# Antibody Fv variants against the carrier domain of VdtX

The target was the carrier domain of the highly reducing polyketide synthase VdtX from Byssochlamys spectabilis.

Target sequence: PSATQFVSLEIARWVFDLLMKPVDDDSEIDLSRSLVDVGLDSLAAVEMRSWLKSSLGLDISVLEIMASPSLAAMGEHVIREL

Starting Fv, numbered sequentially along each chain: VH: QVQLVQSGAEVKKPGASVKVSCKASGYTFTDLEIEWVRQAPRQGLEWMGEIIPILGFTRLNQKFKDRVTMTRDTSTSTVYMELSSLRSEDTAVYYCARLRLNRPADYWGQGTLVTVSS VL: DIVMTQTPLSLSVTPGQPASISCRSSQSLQRLRFKIRLYWYLHKPGQPPQLLIYEVSNRFSGVPDRFSGSGSGTDFTLKISRVEAEDVGVYYCMQGFQIPRTFGGGTKVEIK

Here is the predicted structure of the unmutated complex.
Amino acid sequence: PSATQFVSLEIARWVFDLLMKPVDDDSEIDLSRSLVDVGLDSLAAVEMRSWLKSSLGLDISVLEIMASPSLAAMGEHVIREL
Amino acid sequence: QVQLVQSGAEVKKPGASVKVSCKASGYTFTDLEIEWVRQAPRQGLEWMGEIIPILGFTRLNQKFKDRVTMTRDTSTSTVYMELSSLRSEDTAVYYCARLRLNRPADYWGQGTLVTVSS
Amino acid sequence: DIVMTQTPLSLSVTPGQPASISCRSSQSLQRLRFKIRLYWYLHKPGQPPQLLIYEVSNRFSGVPDRFSGSGSGTDFTLKISRVEAEDVGVYYCMQGFQIPRTFGGGTKVEIK
Repeated sequence: PSATQFVSLEIARWVFDLLMKPVDDDSEIDLSRSLVDVGLDSLAAVEMRSWLKSSLGLDISVLEIMASPSLAAMGEHVIREL
Repeated sequence: QVQLVQSGAEVKKPGASVKVSCKASGYTFTDLEIEWVRQAPRQGLEWMGEIIPILGFTRLNQKFKDRVTMTRDTSTSTVYMELSSLRSEDTAVYYCARLRLNRPADYWGQGTLVTVSS
Repeated sequence: DIVMTQTPLSLSVTPGQPASISCRSSQSLQRLRFKIRLYWYLHKPGQPPQLLIYEVSNRFSGVPDRFSGSGSGTDFTLKISRVEAEDVGVYYCMQGFQIPRTFGGGTKVEIK
């Protein structure tokens, strides 16, 4: 997969693990869904910001996370900031 | 099917460096991460760090941060761990292992004995 | 760093008897809505470590059902209902909660 696709999938897995809905197969993941649509709330977004900072050294705000139009767009944002 | 094949045993003097390779096969190399774990004689397991091959991004145990470098070559599906300024305490078996982010390692290399002696 | 403390340091077990290994973390591995990233490995002499249990209680593929894990917070347990000769080795707990990932000190299991 592309670097953008890799990151998008890792973000998706992180979200689904957080929501107690783990996914083992990449084909089960629809990257076109928004973070809010998959169930991410503001508390979870705070956790994601912390995770992105600790894992990749990126400081993406909670507002930017919640406003992302899709998992794919979030992956693109992350790659752009690396 | 999945295999991680590591380079052979090495004997080094204190102050030298060692570079251990780990060649992956049986899966798409850039889909997953590789971590390195070592075990000194009569000691427990110690996590050294990990690398994300598609990104080249690393996360290192701060204990080793100044002495360890992890790299990869996607064309040969190989990761490398280089440990510098070797000391006798670095004598250990070094393992690479495959993992997905937020998951435990599921396949391990055979291990590489590095002996540091004067 | 999260310190993982295992007890006992060694066990000598009669074949067919149960064994129990304790692992305690220096801080809670439990976070709201997250799976508990607590794993168990077996390291046999001459072989690489092998994964036994992930996320406290889930057996990895191919691991016999005589192995079970339990626990929460800071206290975790691995049980072997009937120890067999091939179970000999050093057992390690490991936390995947934060970097650096850390292992317990190990519990050596031997046959009496």

All structures and binding outcomes described here were computational predictions, and none was measured.

## CDR-H2 and the neighbouring VH loops

VH R59H was predicted to bind more weakly than the starting design. In CDR-H2, the arginine had rested against target S55, whereas the histidine variant could not be placed reliably on the target. Histidine is shorter and mostly uncharged, so it may have lacked the reach or the hydrogen-bonding ability that this site needed. The starting design remained the incumbent.

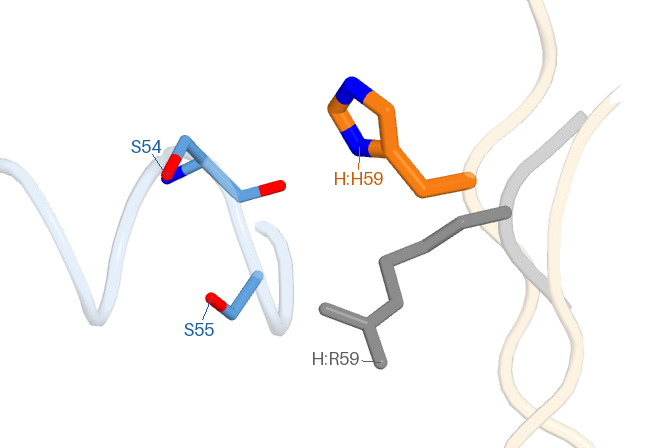
VH R59H is shown with target S54 and S55, with the old side chain in gray, the new one in orange and target residues in blue. Here and below, any dashes link polar atoms that lie close in one sampled model; only those that persist from model to model count as bonds in the text.

The combination VH D31S + I54V + L101H left predicted binding about the same. In CDR-H1, VH S31 lay against target P1, as the aspartate had. The smaller VH V54 in CDR-H2 kept target A3 and F6 but no longer reached S2, and VH H101 in CDR-H3 kept target E10 but lost W51. Elsewhere, VH R59 gained a hydrogen bond to the backbone of target S55, while VL R33 lost its packing against target L18. These gains and losses may have offset one another, and the variant was not carried forward.

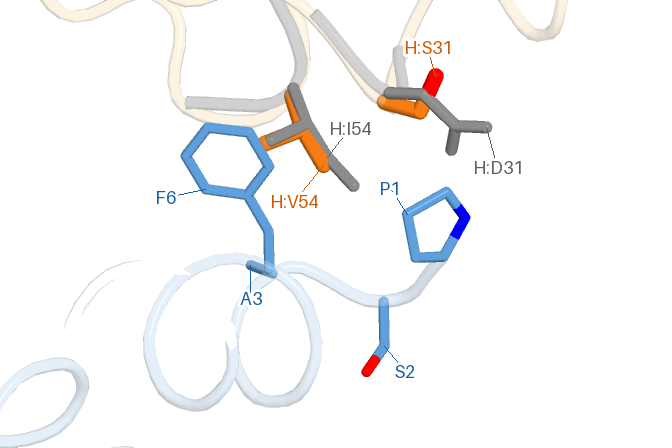
VH I54V and VH D31S are shown with target P1, S2, A3 and F6.

## CDR-L1 and target E47

VL R31Q was expected neither to help nor to hurt. The arginine, in CDR-L1, had formed a salt bridge with target E47, and the glutamine made no lasting contact. VL R33 also came away from target L18, while VH N102 gained packing and a hydrogen bond with target W51. The salt bridge thus appeared dispensable, either because the new contacts compensated or because it had contributed little, as is common for ion pairs exposed to water. The incumbent was unchanged.

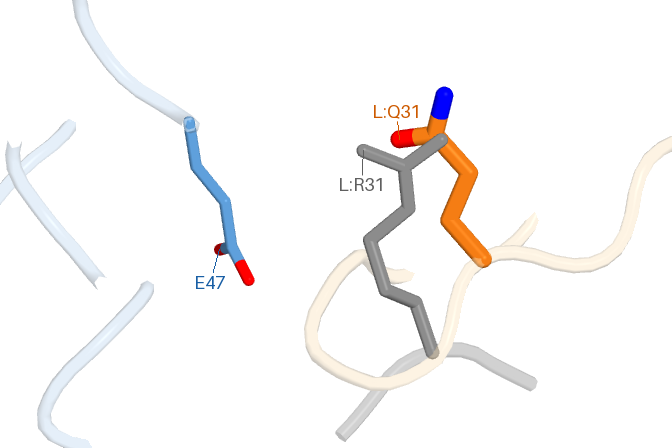
VL R31Q is shown with target E47.

With VH D31S + VL R31Q + VL F34A, the Fv was predicted to bind more tightly, and this variant became the incumbent. VH S31 gave up target P1 and only grazed F6, and VL Q31 retained just a marginal contact with target E47. VL F34 had packed against target W14 and L18; the alanine instead hydrogen-bonded to target E47 through its backbone, as did nearby VL L32. VH N102 gained packing against target W51, and VH R59 exchanged its packing against target S55 for a hydrogen bond to that residue's backbone.

Removing the phenyl ring may have let the CDR-L1 main chain approach target E47. However, although the other two substitutions had appeared in neutral variants, VL F34A was never tested alone, so the credit belonged to the combination.

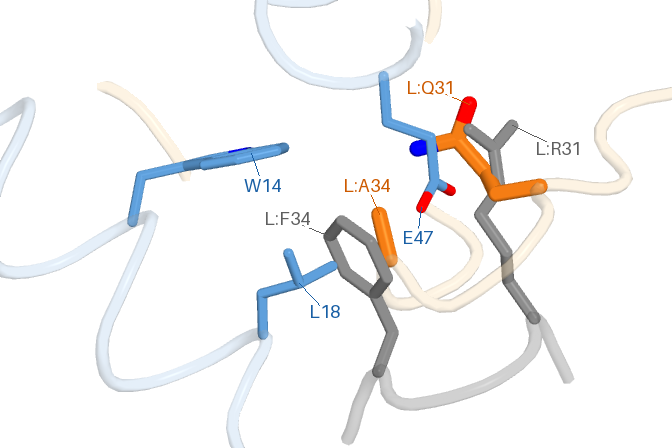
VL F34A and VL R31Q are shown with target W14, L18 and E47.

## The CDR-H2 patch and the VL loops

VH T30W + VH I52V + VL Q98H was expected to be a weaker binder than the incumbent and was dropped. In CDR-H1, VH T30 had brushed target P1 and F6, and the tryptophan packed against P1. VH V52 in CDR-H2 preserved the contact with target F6, while VL H98 in CDR-L3 lost a faint contact with target S54. New packing appeared between VH L55 and target V7, and between VL F97 and target S50 and S54. CDR-H3, however, lost both the packing of VH R100 against target R13 and the salt bridge from VH R103 to target D17. Those losses may have outweighed the gains, but could not be traced to one substitution.

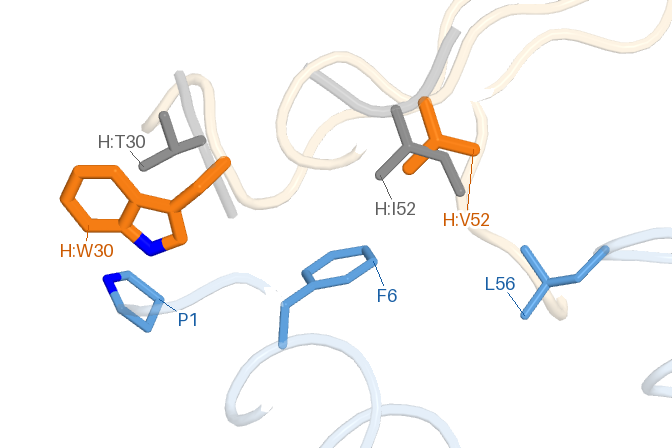
VH I52V and VH T30W are shown with target P1, F6 and L56.

Much weaker binding was predicted for VH I52L + VH R59L + VL I99W, which was also discarded. In the incumbent, VH I52 sat against target F6, VH R59 hydrogen-bonded to the backbone of target S54 and S55, and VL I99 in CDR-L3 lightly touched target S54. The variant had no dependable bound arrangement. A leucine side chain cannot donate hydrogen bonds, so the result agreed with the earlier cost of replacing VH R59, although altered branching at VH 52 or the bulk of VL W99 could also have contributed.

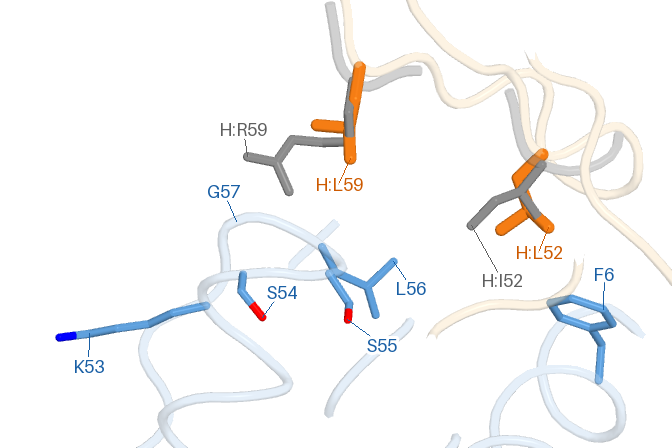
VH R59L and VH I52L are shown with target F6 and the stretch from K53 to G57.

VL K35R made no appreciable difference to predicted binding. The lysine in CDR-L1 had skimmed target D17 and M20, and the arginine packed against M20. The positive charge was conserved, and the added contact apparently counted for little. The incumbent kept its lysine.

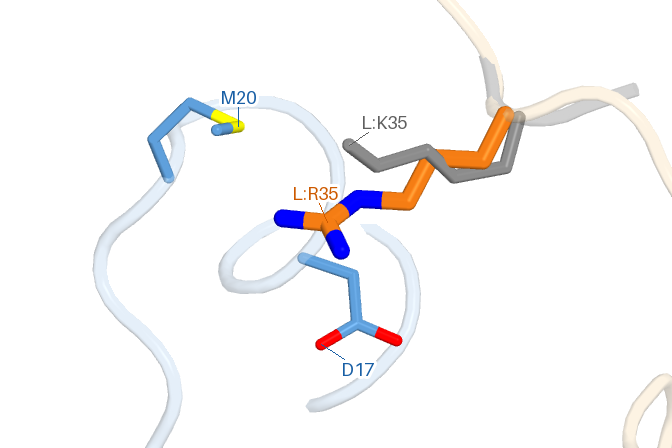
VL K35R is shown with target D17 and M20.

The pair VH S31N + L55H was expected to hurt severely and was not retained. VH S31 had been at the fringe of target F6, and VH L55 had packed against target A3, but the variant's position on the target was too uncertain to assign contacts. A polar imidazole may have been a poor match for the nonpolar surface around target A3, though its effect could not be separated from that of the asparagine.

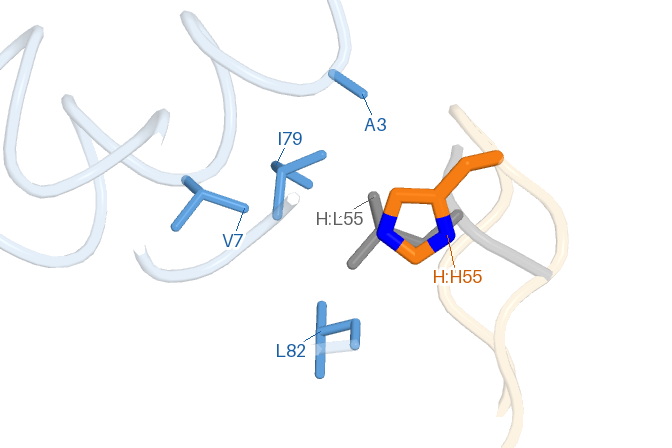
VH L55H is shown with target A3, V7, I79 and L82.

## CDR-H3 and target E10, R13 and D17

VH R100G + VL F97Y was predicted to bind far more weakly, and the incumbent stood. VH R100 in CDR-H3 had formed a salt bridge with target E10 and packed against target R13, despite the like charge of the two arginines. VL F97 in CDR-L3 had hydrogen-bonded to target S54 through its backbone. No convincing complex emerged for the variant. Glycine removes the charged side chain and makes a loop more flexible, which offered a plausible explanation, but the added hydroxyl of VL Y97 could not be excluded as a cause.

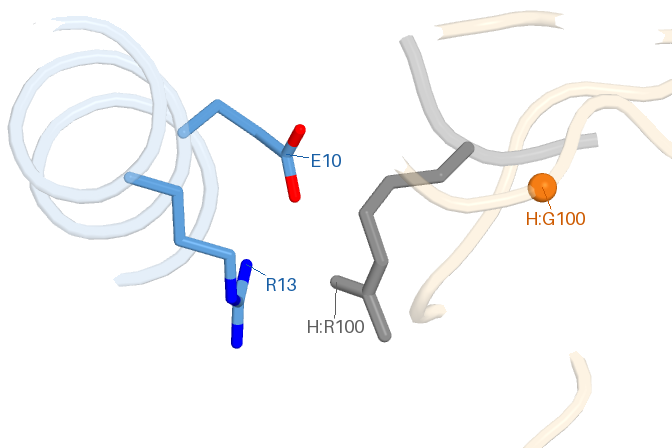
VH R100G is shown with target E10 and R13, with the variant laid onto the incumbent's pose.

The charge reversal VH R103E was expected to yield a weaker binder. The arginine had made a salt bridge with target D17, whereas the glutamate found no steady partner. Because this CDR-H3 substitution was made alone, it gave more direct evidence that a positive side chain suited the position facing that aspartate. The arginine was kept.

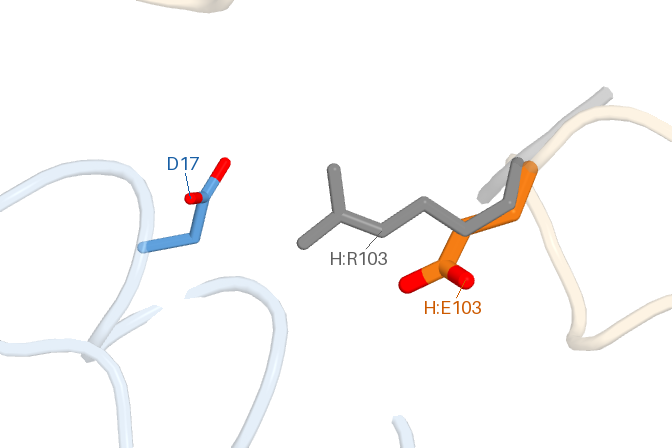
VH R103E is shown with target D17.

## CDR-H1 and the other contact loops

VH L32Y was expected to help, and it entered the incumbent. Both the leucine and the tyrosine at this CDR-H1 position made only glancing contact with target F6, so the contacts did not explain the improvement. The ring might have supported the loop's conformation, but that remained conjecture.

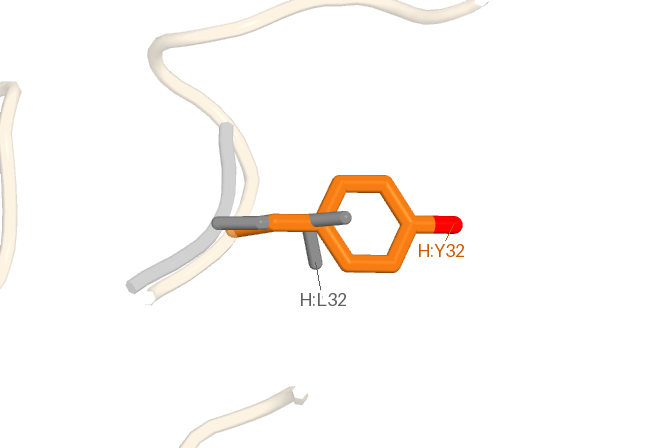
VH L32Y is shown with no target residue close enough to be drawn.

For VH S31W + L55I, the prediction was weaker binding, and neither substitution was kept. VH S31 had lightly touched target P1, F6 and E10, while the tryptophan packed against P1 alone. VH I55 retained target A3 but traded V7 for I79, and VH R59 gained packing against target S55. As with VH T30W, a large ring against target P1 came with a poorer result overall. Either that bulk or the changed branching at VH 55 could have been responsible.

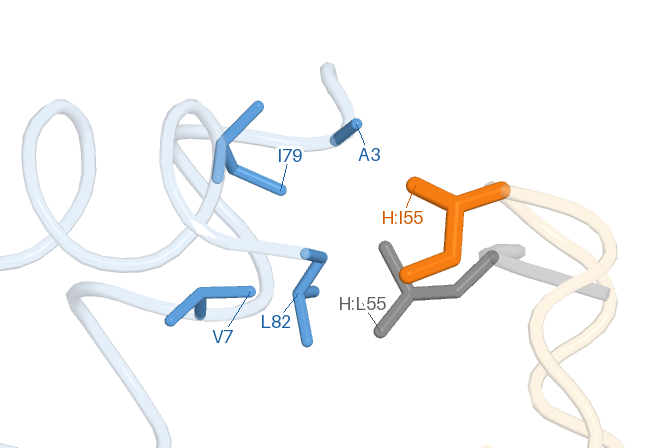
VH L55I is shown with target A3, V7, I79 and L82.

VH Y32T + L55Y + F57Y was expected to be a much weaker binder and was set aside. In the incumbent, VH Y32 grazed target F6, VH L55 packed against target A3 and V7, and VH F57 lay against target L56 and L82. The variant could not be modelled on the target with confidence. It removed the favourable VH Y32 and introduced hydroxyl groups and extra bulk at a hydrophobic patch, and any of these changes may have mattered.

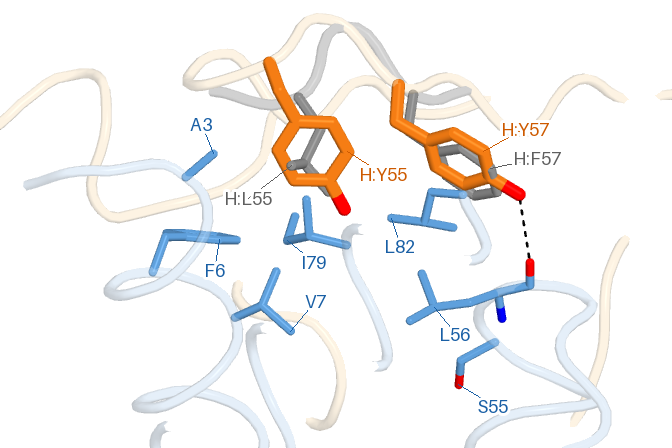
VH L55Y and VH F57Y are shown with target A3, F6, V7, S55, L56, I79 and L82.

Tighter binding was predicted for VH L99S + VL K35R, and both substitutions were carried forward. Neither leucine nor serine at VH 99, in CDR-H3, made a persistent target contact. VL R35 packed against target D17 and L18, where the lysine had only brushed D17 and M20. Nearby, VL R33 gained target L43 and A44, and VL A34 gained target W14, although VL L32 lost its packing against target E47. Since VL K35R alone had been neutral in an earlier incumbent, the benefit may have come from an indirect effect of the serine or from the arginine acting in a changed setting.

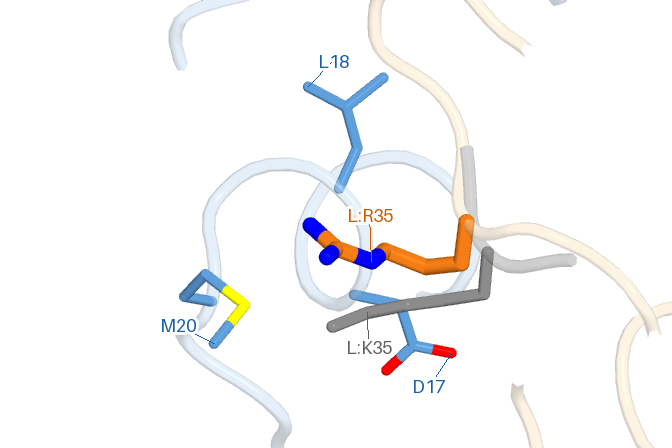
VL K35R is shown with target D17, L18 and M20.

VH E33K was expected to produce a stronger binder and was adopted. Neither side chain at this CDR-H1 position engaged the target steadily. Elsewhere, however, VH R59 gained a hydrogen bond to the backbone of target K53, and VL Q31 packed against target E47. The effect was presumably indirect: reversing the charge may have adjusted neighbouring loops or better complemented a target of net negative charge.

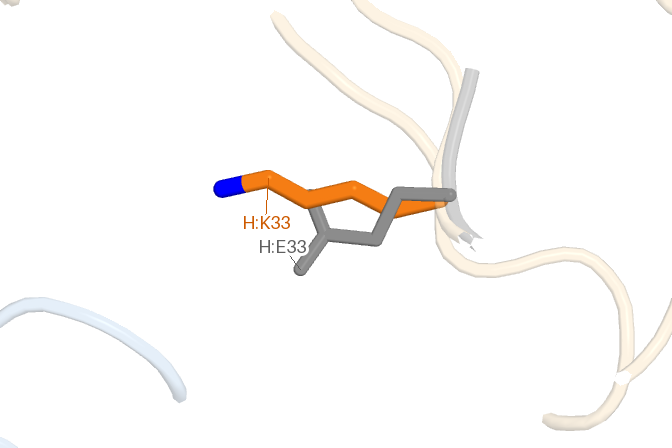
VH E33K is shown with no target residue near enough to be drawn.

VH I52T was predicted to bind far more weakly, so the isoleucine stayed. Threonine still packed against target F6, and VH N102 gained a hydrogen bond to target W51. However, VH R59 lost its bond to the backbone of target K53, VL Q31 lost target E47, and VL R33 lost target L43. Threonine is branched like isoleucine but smaller and polar, so it probably covered the aromatic ring less well, with effects that spread across the interface. Keeping a contact was evidently no guarantee of keeping its contribution.

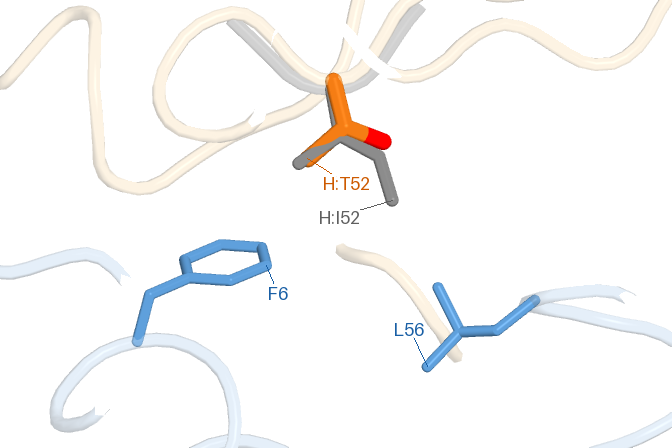
VH I52T is shown with target F6 and L56.

## The interface as a whole

The best design carried VH D31S + L32Y + E33K + L99S and VL R31Q + F34A + K35R, and it was predicted to bind far more tightly than the starting Fv.

Best design: VH: QVQLVQSGAEVKKPGASVKVSCKASGYTFTSYKIEWVRQAPRQGLEWMGEIIPILGFTRLNQKFKDRVTMTRDTSTSTVYMELSSLRSEDTAVYYCARSRLNRPADYWGQGTLVTVSS VL: DIVMTQTPLSLSVTPGQPASISCRSSQSLQQLRARIRLYWYLHKPGQPPQLLIYEVSNRFSGVPDRFSGSGSGTDFTLKISRVEAEDVGVYYCMQGFQIPRTFGGGTKVEIK

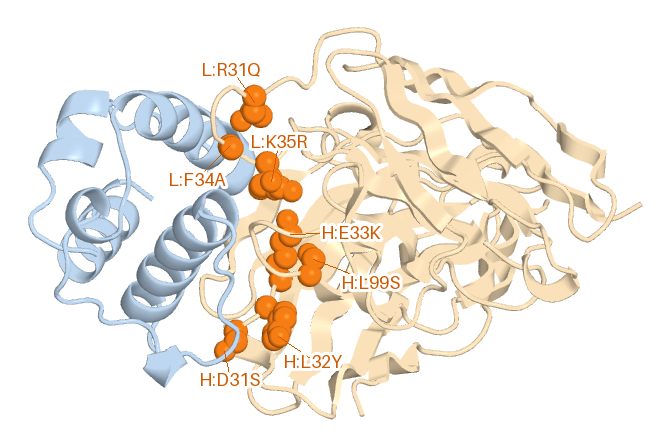
The whole final complex is shown with the target in pale blue, the binder in pale orange and the side chains that differ from the start as orange spheres.

The predictions favored nonpolar CDR-H2 side chains on the target's hydrophobic patch. In the confidently modelled final complex, VH I52, I54 and L55 surrounded target F6, the latter two also reached target A3, and VH F57 covered target L56 and L82. Beside that patch, the favored residue was a long hydrogen-bond donor, VH R59, directed at the backbone of target K53 and S54.

In CDR-H3, the favored designs paired arginines with acidic residues, VH R100 with target E10 and VH R103 with target D17, while VH L101 and N102 packed against target W51. In CDR-L1, they held target E47 through the backbone of VL 32 to 34, with a small side chain at VL 34. VL R33 formed a salt bridge with target D41, and VL R35 rested against target D17 and L18. Tyrosine at VH 32 and lysine at VH 33 were each favored despite little or no direct contact.

The clearest changes to avoid, according to the predictions, were a small polar residue at VH 52, histidine at VH 59 and an acidic residue at VH 103. Evidence from combined substitutions also argued, less directly, against polar rings at VH 55 or 57, glycine at VH 100 and tryptophan at VH 30 or 31.